Mutants of a nanobody against TusA

The target was the bacterial sulfurtransferase TusA.

Target sequence: MDGARADVTIDCCGLYCPMPVINAQSALEKMTGGQTLEITATDDGVADDFPMFCKSRKLKLLKLEKHDGVYTILIQKPCEAR

Starting nanobody, numbered sequentially along the chain: EVQLQASGGGLVQAGGSLRLSCAASGSISSYDSLAWYRQSPGKERELVAKSSGGGTNYADSVKGRFTISNDAAKNTVDLQMNSLKPEDTAVYYCNAELGLDNYLSNPKLSVWGQGTQVTVSS

Predicted complex (target, then binder):
Amino acid sequence: MDGARADVTIDCCGLYCPMPVINAQSALEKMTGGQTLEITATDDGVADDFPMFCKSRKLKLLKLEKHDGVYTILIQKPCEAR
Amino acid sequence: EVQLQASGGGLVQAGGSLRLSCAASGSISSYDSLAWYRQSPGKERELVAKSSGGGTNYADSVKGRFTISNDAAKNTVDLQMNSLKPEDTAVYYCNAELGLDNYLSNPKLSVWGQGTQVTVSS
Repeated sequence: MDGARADVTIDCCGLYCPMPVINAQSALEKMTGGQTLEITATDDGVADDFPMFCKSRKLKLLKLEKHDGVYTILIQKPCEAR
Repeated sequence: EVQLQASGGGLVQAGGSLRLSCAASGSISSYDSLAWYRQSPGKERELVAKSSGGGTNYADSVKGRFTISNDAAKNTVDLQMNSLKPEDTAVYYCNAELGLDNYLSNPKLSVWGQGTQVTVSS
């Protein structure tokens, strides 16, 4: 079993602030409640930007990790999102 | 909205056939590519078949036996599996890619469906 698979993934490596957050927002607008979004990015600004973004939009930030220069961010859209 | 639902899995005898179907929310023509992957226990998920504007691509292990096709009337991408072997036993996942073409960058969304179990008995 590999239940760690996000429902939607988007590769934002090589993009700079604010593009990873903008692309994540566009992806979330196409998603339904309960789905998970995984973002990969290389800009260090995502470490500050995504916690703020998730808090302001009431999204669940499930993971924010950095390995070998790549951030992996996992967000869950709430089932009753506005 | 981007949502995929795979169905059609089941138990089948070796040499038999099975057709998987992946229903998409929104028109399947809006996706850049549609694909089927599979994963056996303890192994990495592998590409089985992919359909894109440039044509179709198949894993060597299924070439000639599996066919990926789009059904515009049902808004599904299907995988026809013939001459099934026990080694085809796996959870099969459908996948679609969609470009986000609205800013200075054009990253692709990759959307995954739930898996459907295919079991081939000897």

Every structure and binding outcome described here was computed, not measured.

With L100A swapped into CDR3, the nanobody ended up a weaker predicted binder. L100 had rested against the target's helix at N23, S26 and K30, and the mutant could not be placed reliably. Alanine was probably too short to cover that surface.

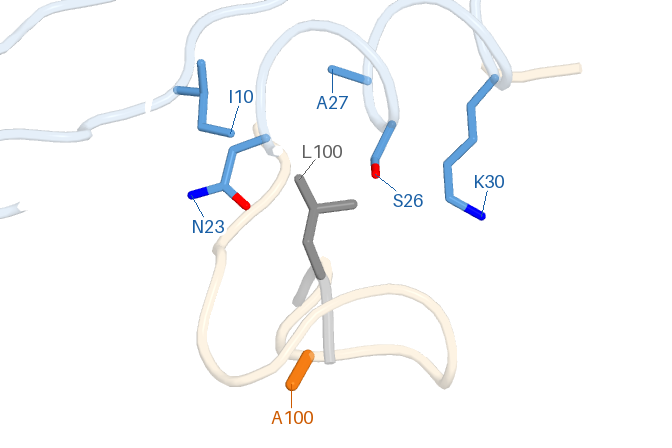
L100A laid onto the parent's pose, with the old side chain gray, the new one orange and target residues I10, N23, S26, A27 and K30 blue. Dashes in these pictures mark polar contacts in a single prediction; the text goes by what most predictions agree on, which may be fewer bonds.

Next, L100S was examined, and it diminished predicted binding. Again no dependable pose emerged. A small polar residue had failed like a small nonpolar one, suggesting that the helix needed leucine's bulk. L100 stayed.

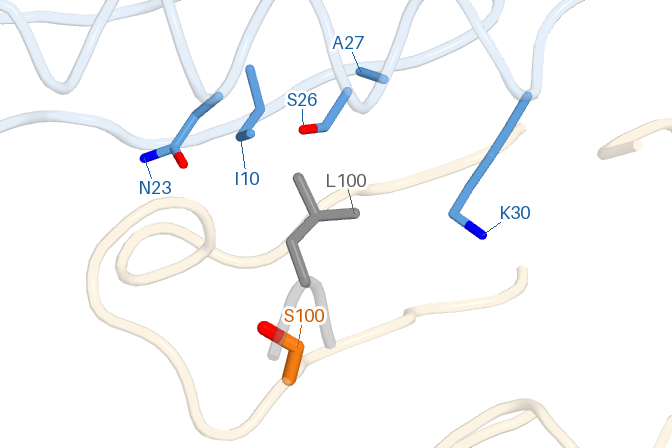
L100S laid onto the parent's pose, near target residues N23, S26 and K30.

Carrying P107V in CDR3, the modelled complex appeared more stable than that of the parent sequence. Valine lay against target I10 and N23, just as proline had, so the contacts did not explain the gain. Its preference for an extended backbone may have suited this stretch. V107 was kept.

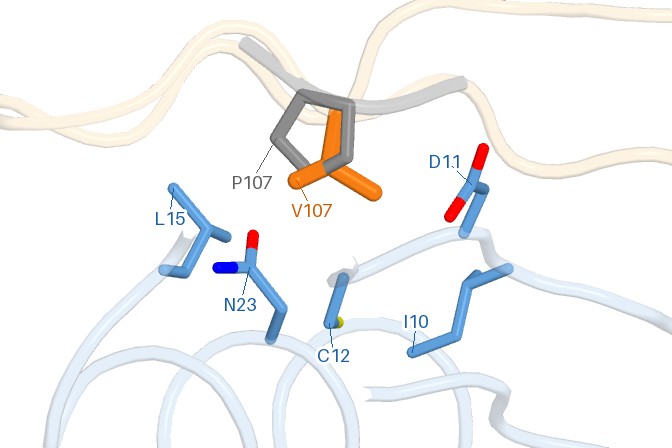
P107V with target residues I10, L15 and N23.

For the CDR3 mutant L98W, binding was expected to be far weaker than the parent's. Leucine had leaned on target K30, whereas the mutant had no convincing pose. The large indole ring may not have fitted beside that lysine.

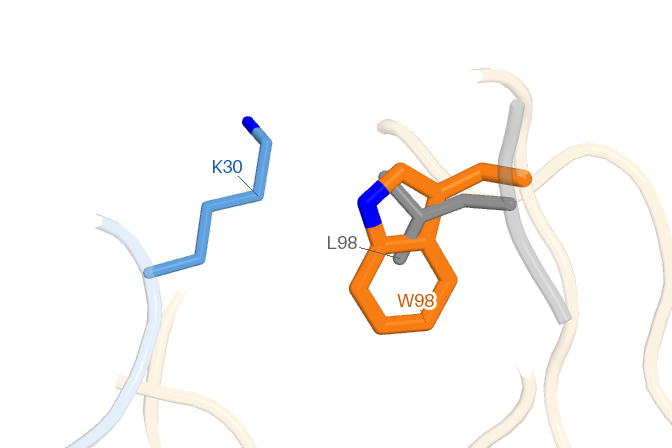
L98W beside target K30.

The L104Y mutant, also in CDR3, looked like a much worse binder than the parent in the prediction. L104 had made no lasting target contact and the mutant's placement was uncertain, so contacts offered no explanation.

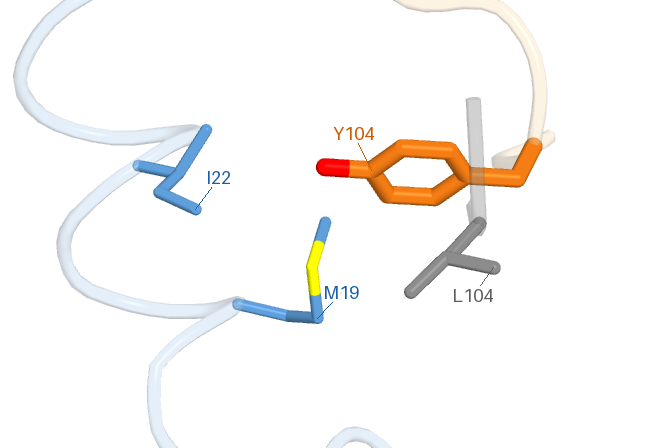
L104Y near target M19 and I22.

Carrying N102L, L109F and S110V in CDR3, the nanobody was predicted to bind worse than the parent, with no reliable pose. In the parent, N102 had hydrogen-bonded to target N23, L109 had nestled against target V8, I10 and A27, and S110 had paired backbones with target T9. Losing the amide or crowding the hydrophobic patch could have hurt, but the changes were not separated.

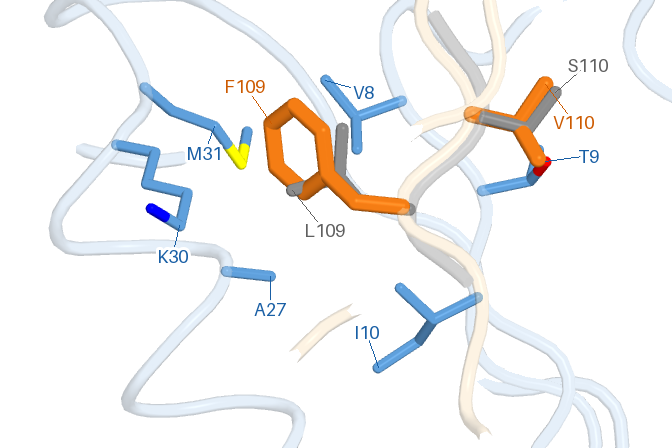
L109F and S110V with target residues V8, T9, I10 and A27.

With S110T swapped in, predicted binding ended up about the same as the parent's. Both residues made the backbone hydrogen bond to T9 on the target's strand, an interaction that did not involve the side chain. Serine was retained.

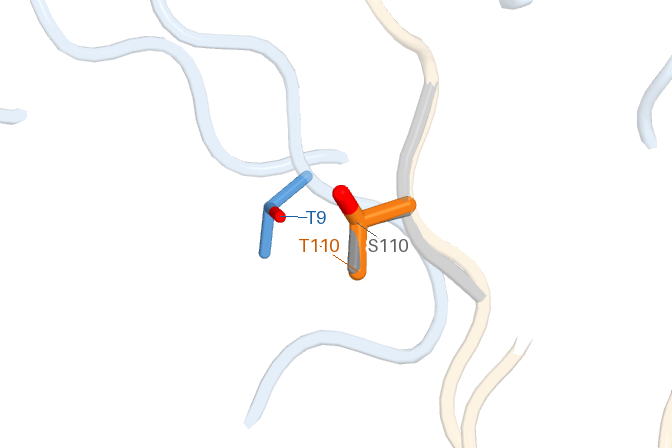
S110T opposite target T9.

S52T in CDR2 was examined together with Y103S and S105T in CDR3, and the set enhanced predicted binding. Binder position 52 had no regular target contact before or after. S103 gained a hydrogen bond to target N23 that tyrosine had not made, perhaps because its shorter side chain placed the hydroxyl better. T105 preserved serine's contact with target L15 and hydrogen bond to N23. No single change could be credited, and all three entered the parent sequence.

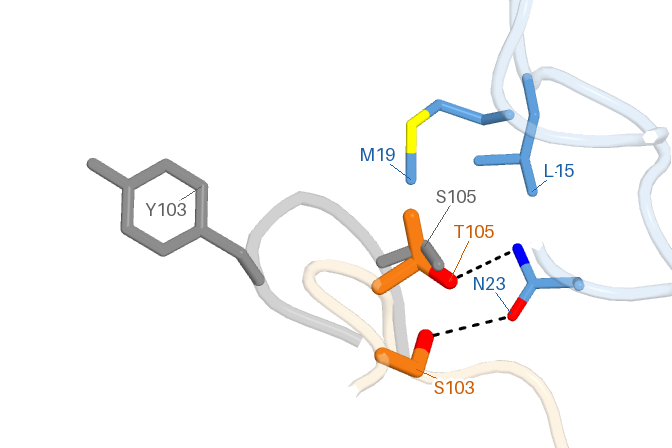
S105T and Y103S with target residues L15, M19 and N23.

Carrying D101G, L109I and S110L, the computed complex appeared less stable than the parent's. Glycine removed the salt bridge from CDR3 residue D101 to target K30. I109 kept leucine's contacts with target V8, A27 and K30 and added I10, while L110 held the backbone pairing. Elsewhere, binder L100 left target K30, and binder S103 lost its bond to target N23. The polar losses plausibly outweighed the extra packing.

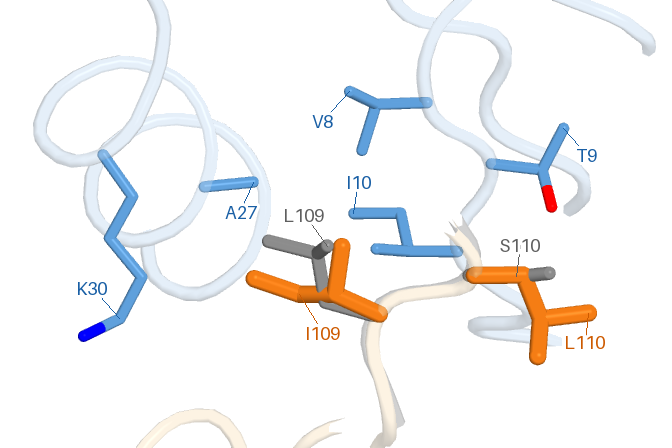
L109I and S110L with target residues V8, T9, I10, A27 and K30.

For the mutant with D101E, T105S and S110G, binding was expected to be far weaker than the parent's. The old residues had engaged target K30, L15, N23 and T9, but no trustworthy pose showed what became of those contacts. Glycine, the least conservative change, may have loosened the backbone that paired with the target's strand.

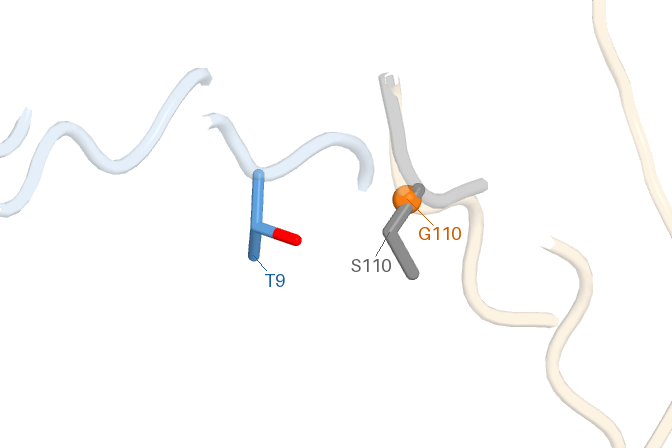
S110G opposite target T9.

The S110N mutant looked like a better binder than the parent when modelled. Its backbone bond to target T9 persisted, and the binder's framework residue W112 gained a hydrogen bond to the same threonine. Asparagine may therefore have helped indirectly, by adjusting how the neighbouring chain sat along the strand. N110 was carried forward.

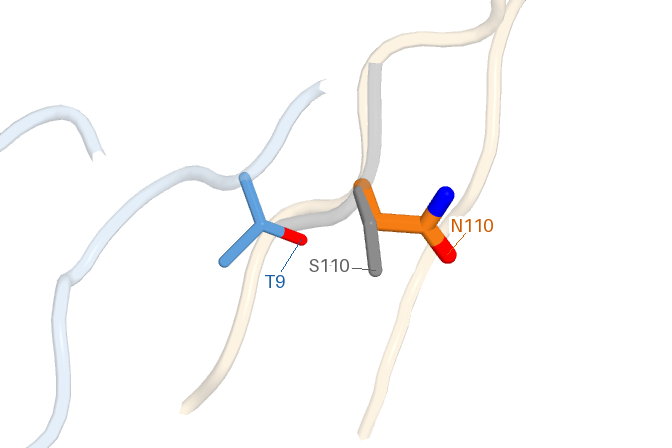
S110N opposite target T9.

Carrying L98W, T105G and L109I, the nanobody was predicted to bind far worse than the parent and could not be confidently positioned. L98 had touched target K30, and L109 target V8, A27 and K30. Glycine deleted the side chain with which T105 had met target L15, M19 and N23. L98W had been very damaging alone and may have been enough here.

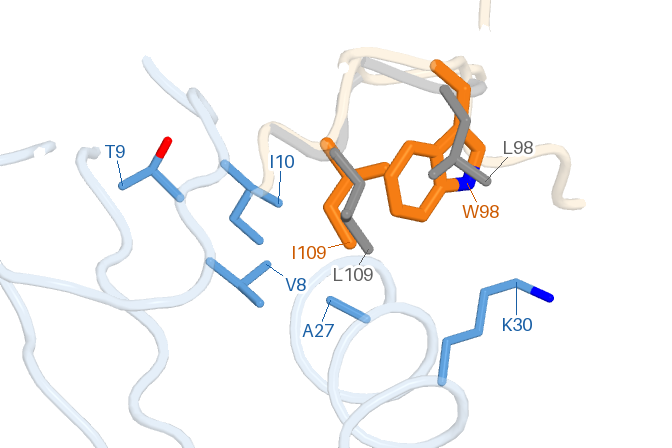
L109I and L98W with target residues V8, I10, A27 and K30.

With T105S swapped in, the nanobody ended up roughly level with the parent in predicted binding. Serine kept the hydrogen bond to target N23 and the contact with L15 but no longer reached M19. Threonine's methyl group thus seemed to contribute little in this background. The parent kept T105.

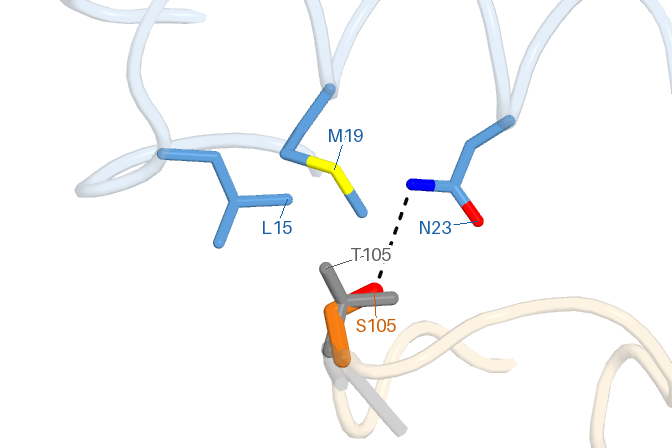
T105S with target residues L15, M19 and N23.

L109S was then examined, and it greatly diminished predicted binding. Leucine had fitted against target V8, A27 and K30, spanning strand and helix, while serine only grazed V8, T9 and I10. The binder's framework residue V2 also lost its backbone hydrogen bonds to target K30 and Q35, and binder L100 came off K30. These wider losses suggested that L109 was a hydrophobic anchor for the surrounding interface.

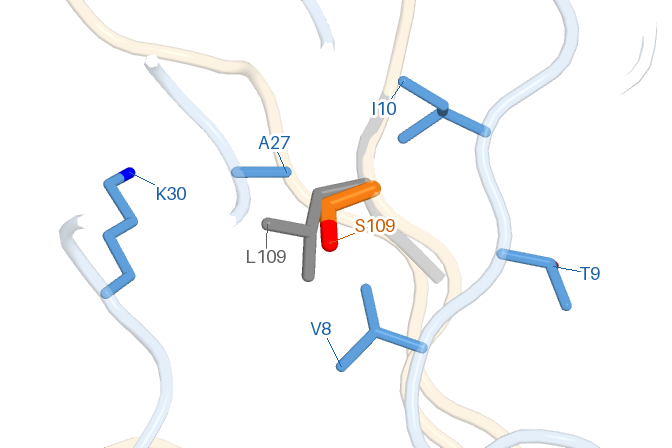
L109S with target residues V8, T9, I10, A27 and K30.

Carrying L98Q, G99P and D101E in CDR3, the modelled complex appeared more stable than the parent's. Q98 replaced leucine's packing against target K30 with a hydrogen bond. D101 no longer held a steady contact in this parent, and the longer E101 formed a salt bridge with K30. An amide and a carboxylate are both natural partners for lysine. Position 99 made no persistent contact either way, though proline may have stiffened the loop. Binder N110 also settled against target T9, while L100 lost touch with target K30. The three changes were adopted together, their separate contributions unknown.

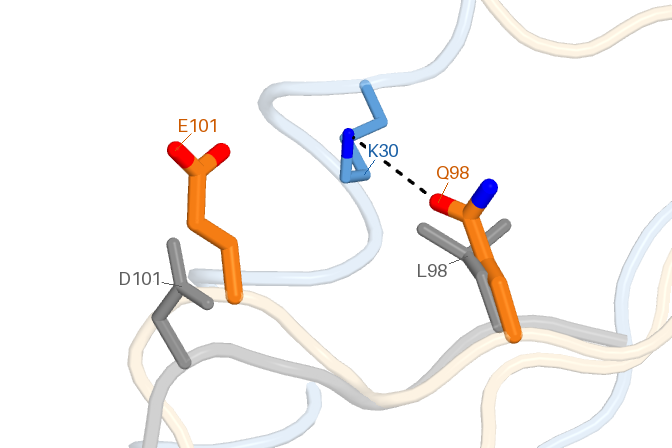
D101E and L98Q beside target K30.

For the mutant with P99G, T105S and N110E, binding was expected to be much weaker than the parent's. G99 still made no regular contact, S105 lost target M19, and E110 kept the backbone bond to target T9 without asparagine's packing. Also gone were the E101 salt bridge to target K30, the L104 contact with target M19 and the W112 bond to target T9. Since T105S alone had been tolerated earlier, a looser loop or the new charge at 110 seemed the likelier cause.

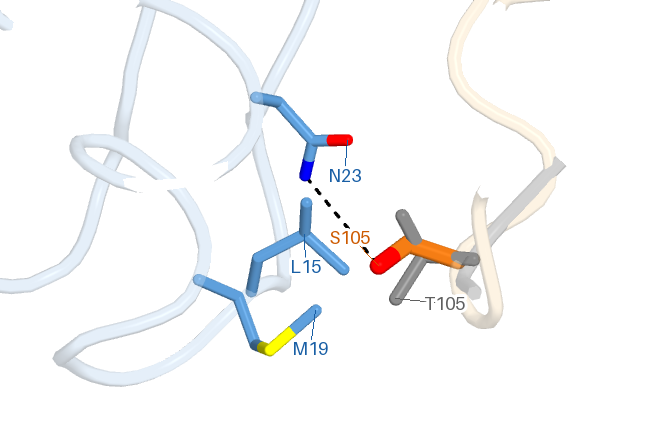
T105S near target residues L15, M19 and N23.

The mutant with S103Q, N110Y and V111K looked like a far worse binder than the parent in the prediction. Q103 lost the hydrogen bond to target N23, and Y110 retained only the backbone bond to target T9. CDR3 residue V111 had just brushed target D7, whereas K111 hydrogen-bonded to the backbone of target K30. Binder V2 lost its hold on target K30 and Q35, so the new lysine may have displaced it, although V111K was not tested alone.

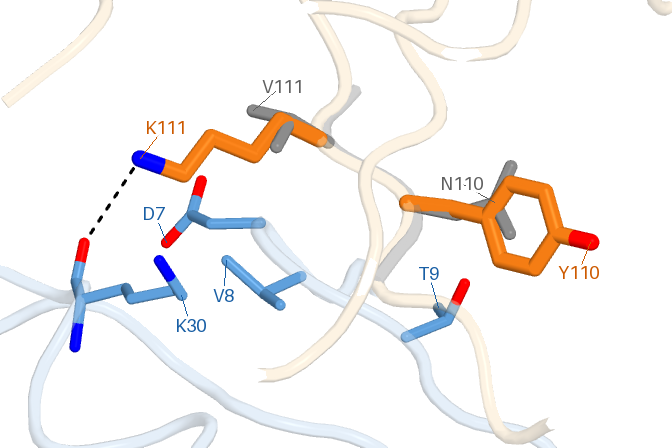
N110Y and V111K with target residues D7, V8, T9 and K30.

The best design carried S52T, L98Q, G99P, D101E, Y103S, S105T, P107V and S110N. It had a confidently modelled interface and was predicted to bind far better than the starting nanobody.

Final sequence: EVQLQASGGGLVQAGGSLRLSCAASGSISSYDSLAWYRQSPGKERELVAKSTGGGTNYADSVKGRFTISNDAAKNTVDLQMNSLKPEDTAVYYCNAEQPLENSLTNVKLNVWGQGTQVTVSS

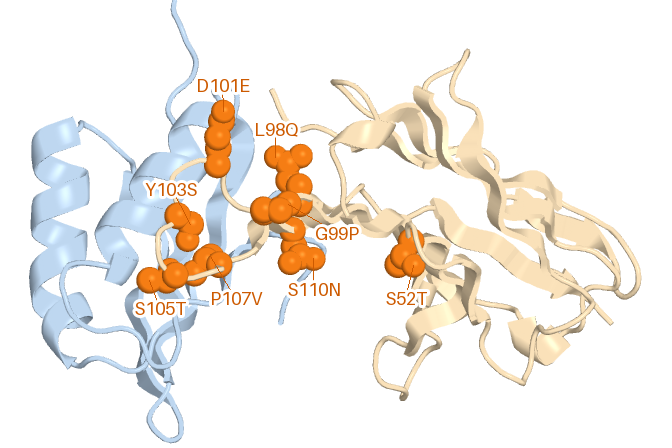
The whole final complex, with the target pale blue, the binder pale orange and the side chains that differ from the start as orange spheres.

Overall, the predictions favored a CDR3 that covered the target's helix and strand with aliphatic side chains: L100 against target N23, S26 and A27, V107 against I10 and N23, and L109 against V8 and A27. Around these they favored small hydroxyl residues at binder positions 103 and 105 for target N23, and glutamine at 98 with glutamate at 101 for target K30, alongside proline at 99. Most of that polar evidence came from grouped changes. Backbone hydrogen bonds tied binder V2 to target K30, N110 to T9 and W112 to D7, and asparagine was the best residue tried at 110.

The predictions argued against shrinking binder L100 or L109, and against tryptophan at 98 or tyrosine at 104. Glycine at 101, 105 or 110, glutamate or tyrosine at 110, and lysine at 111 also warranted caution, though each appeared only in combination with other changes.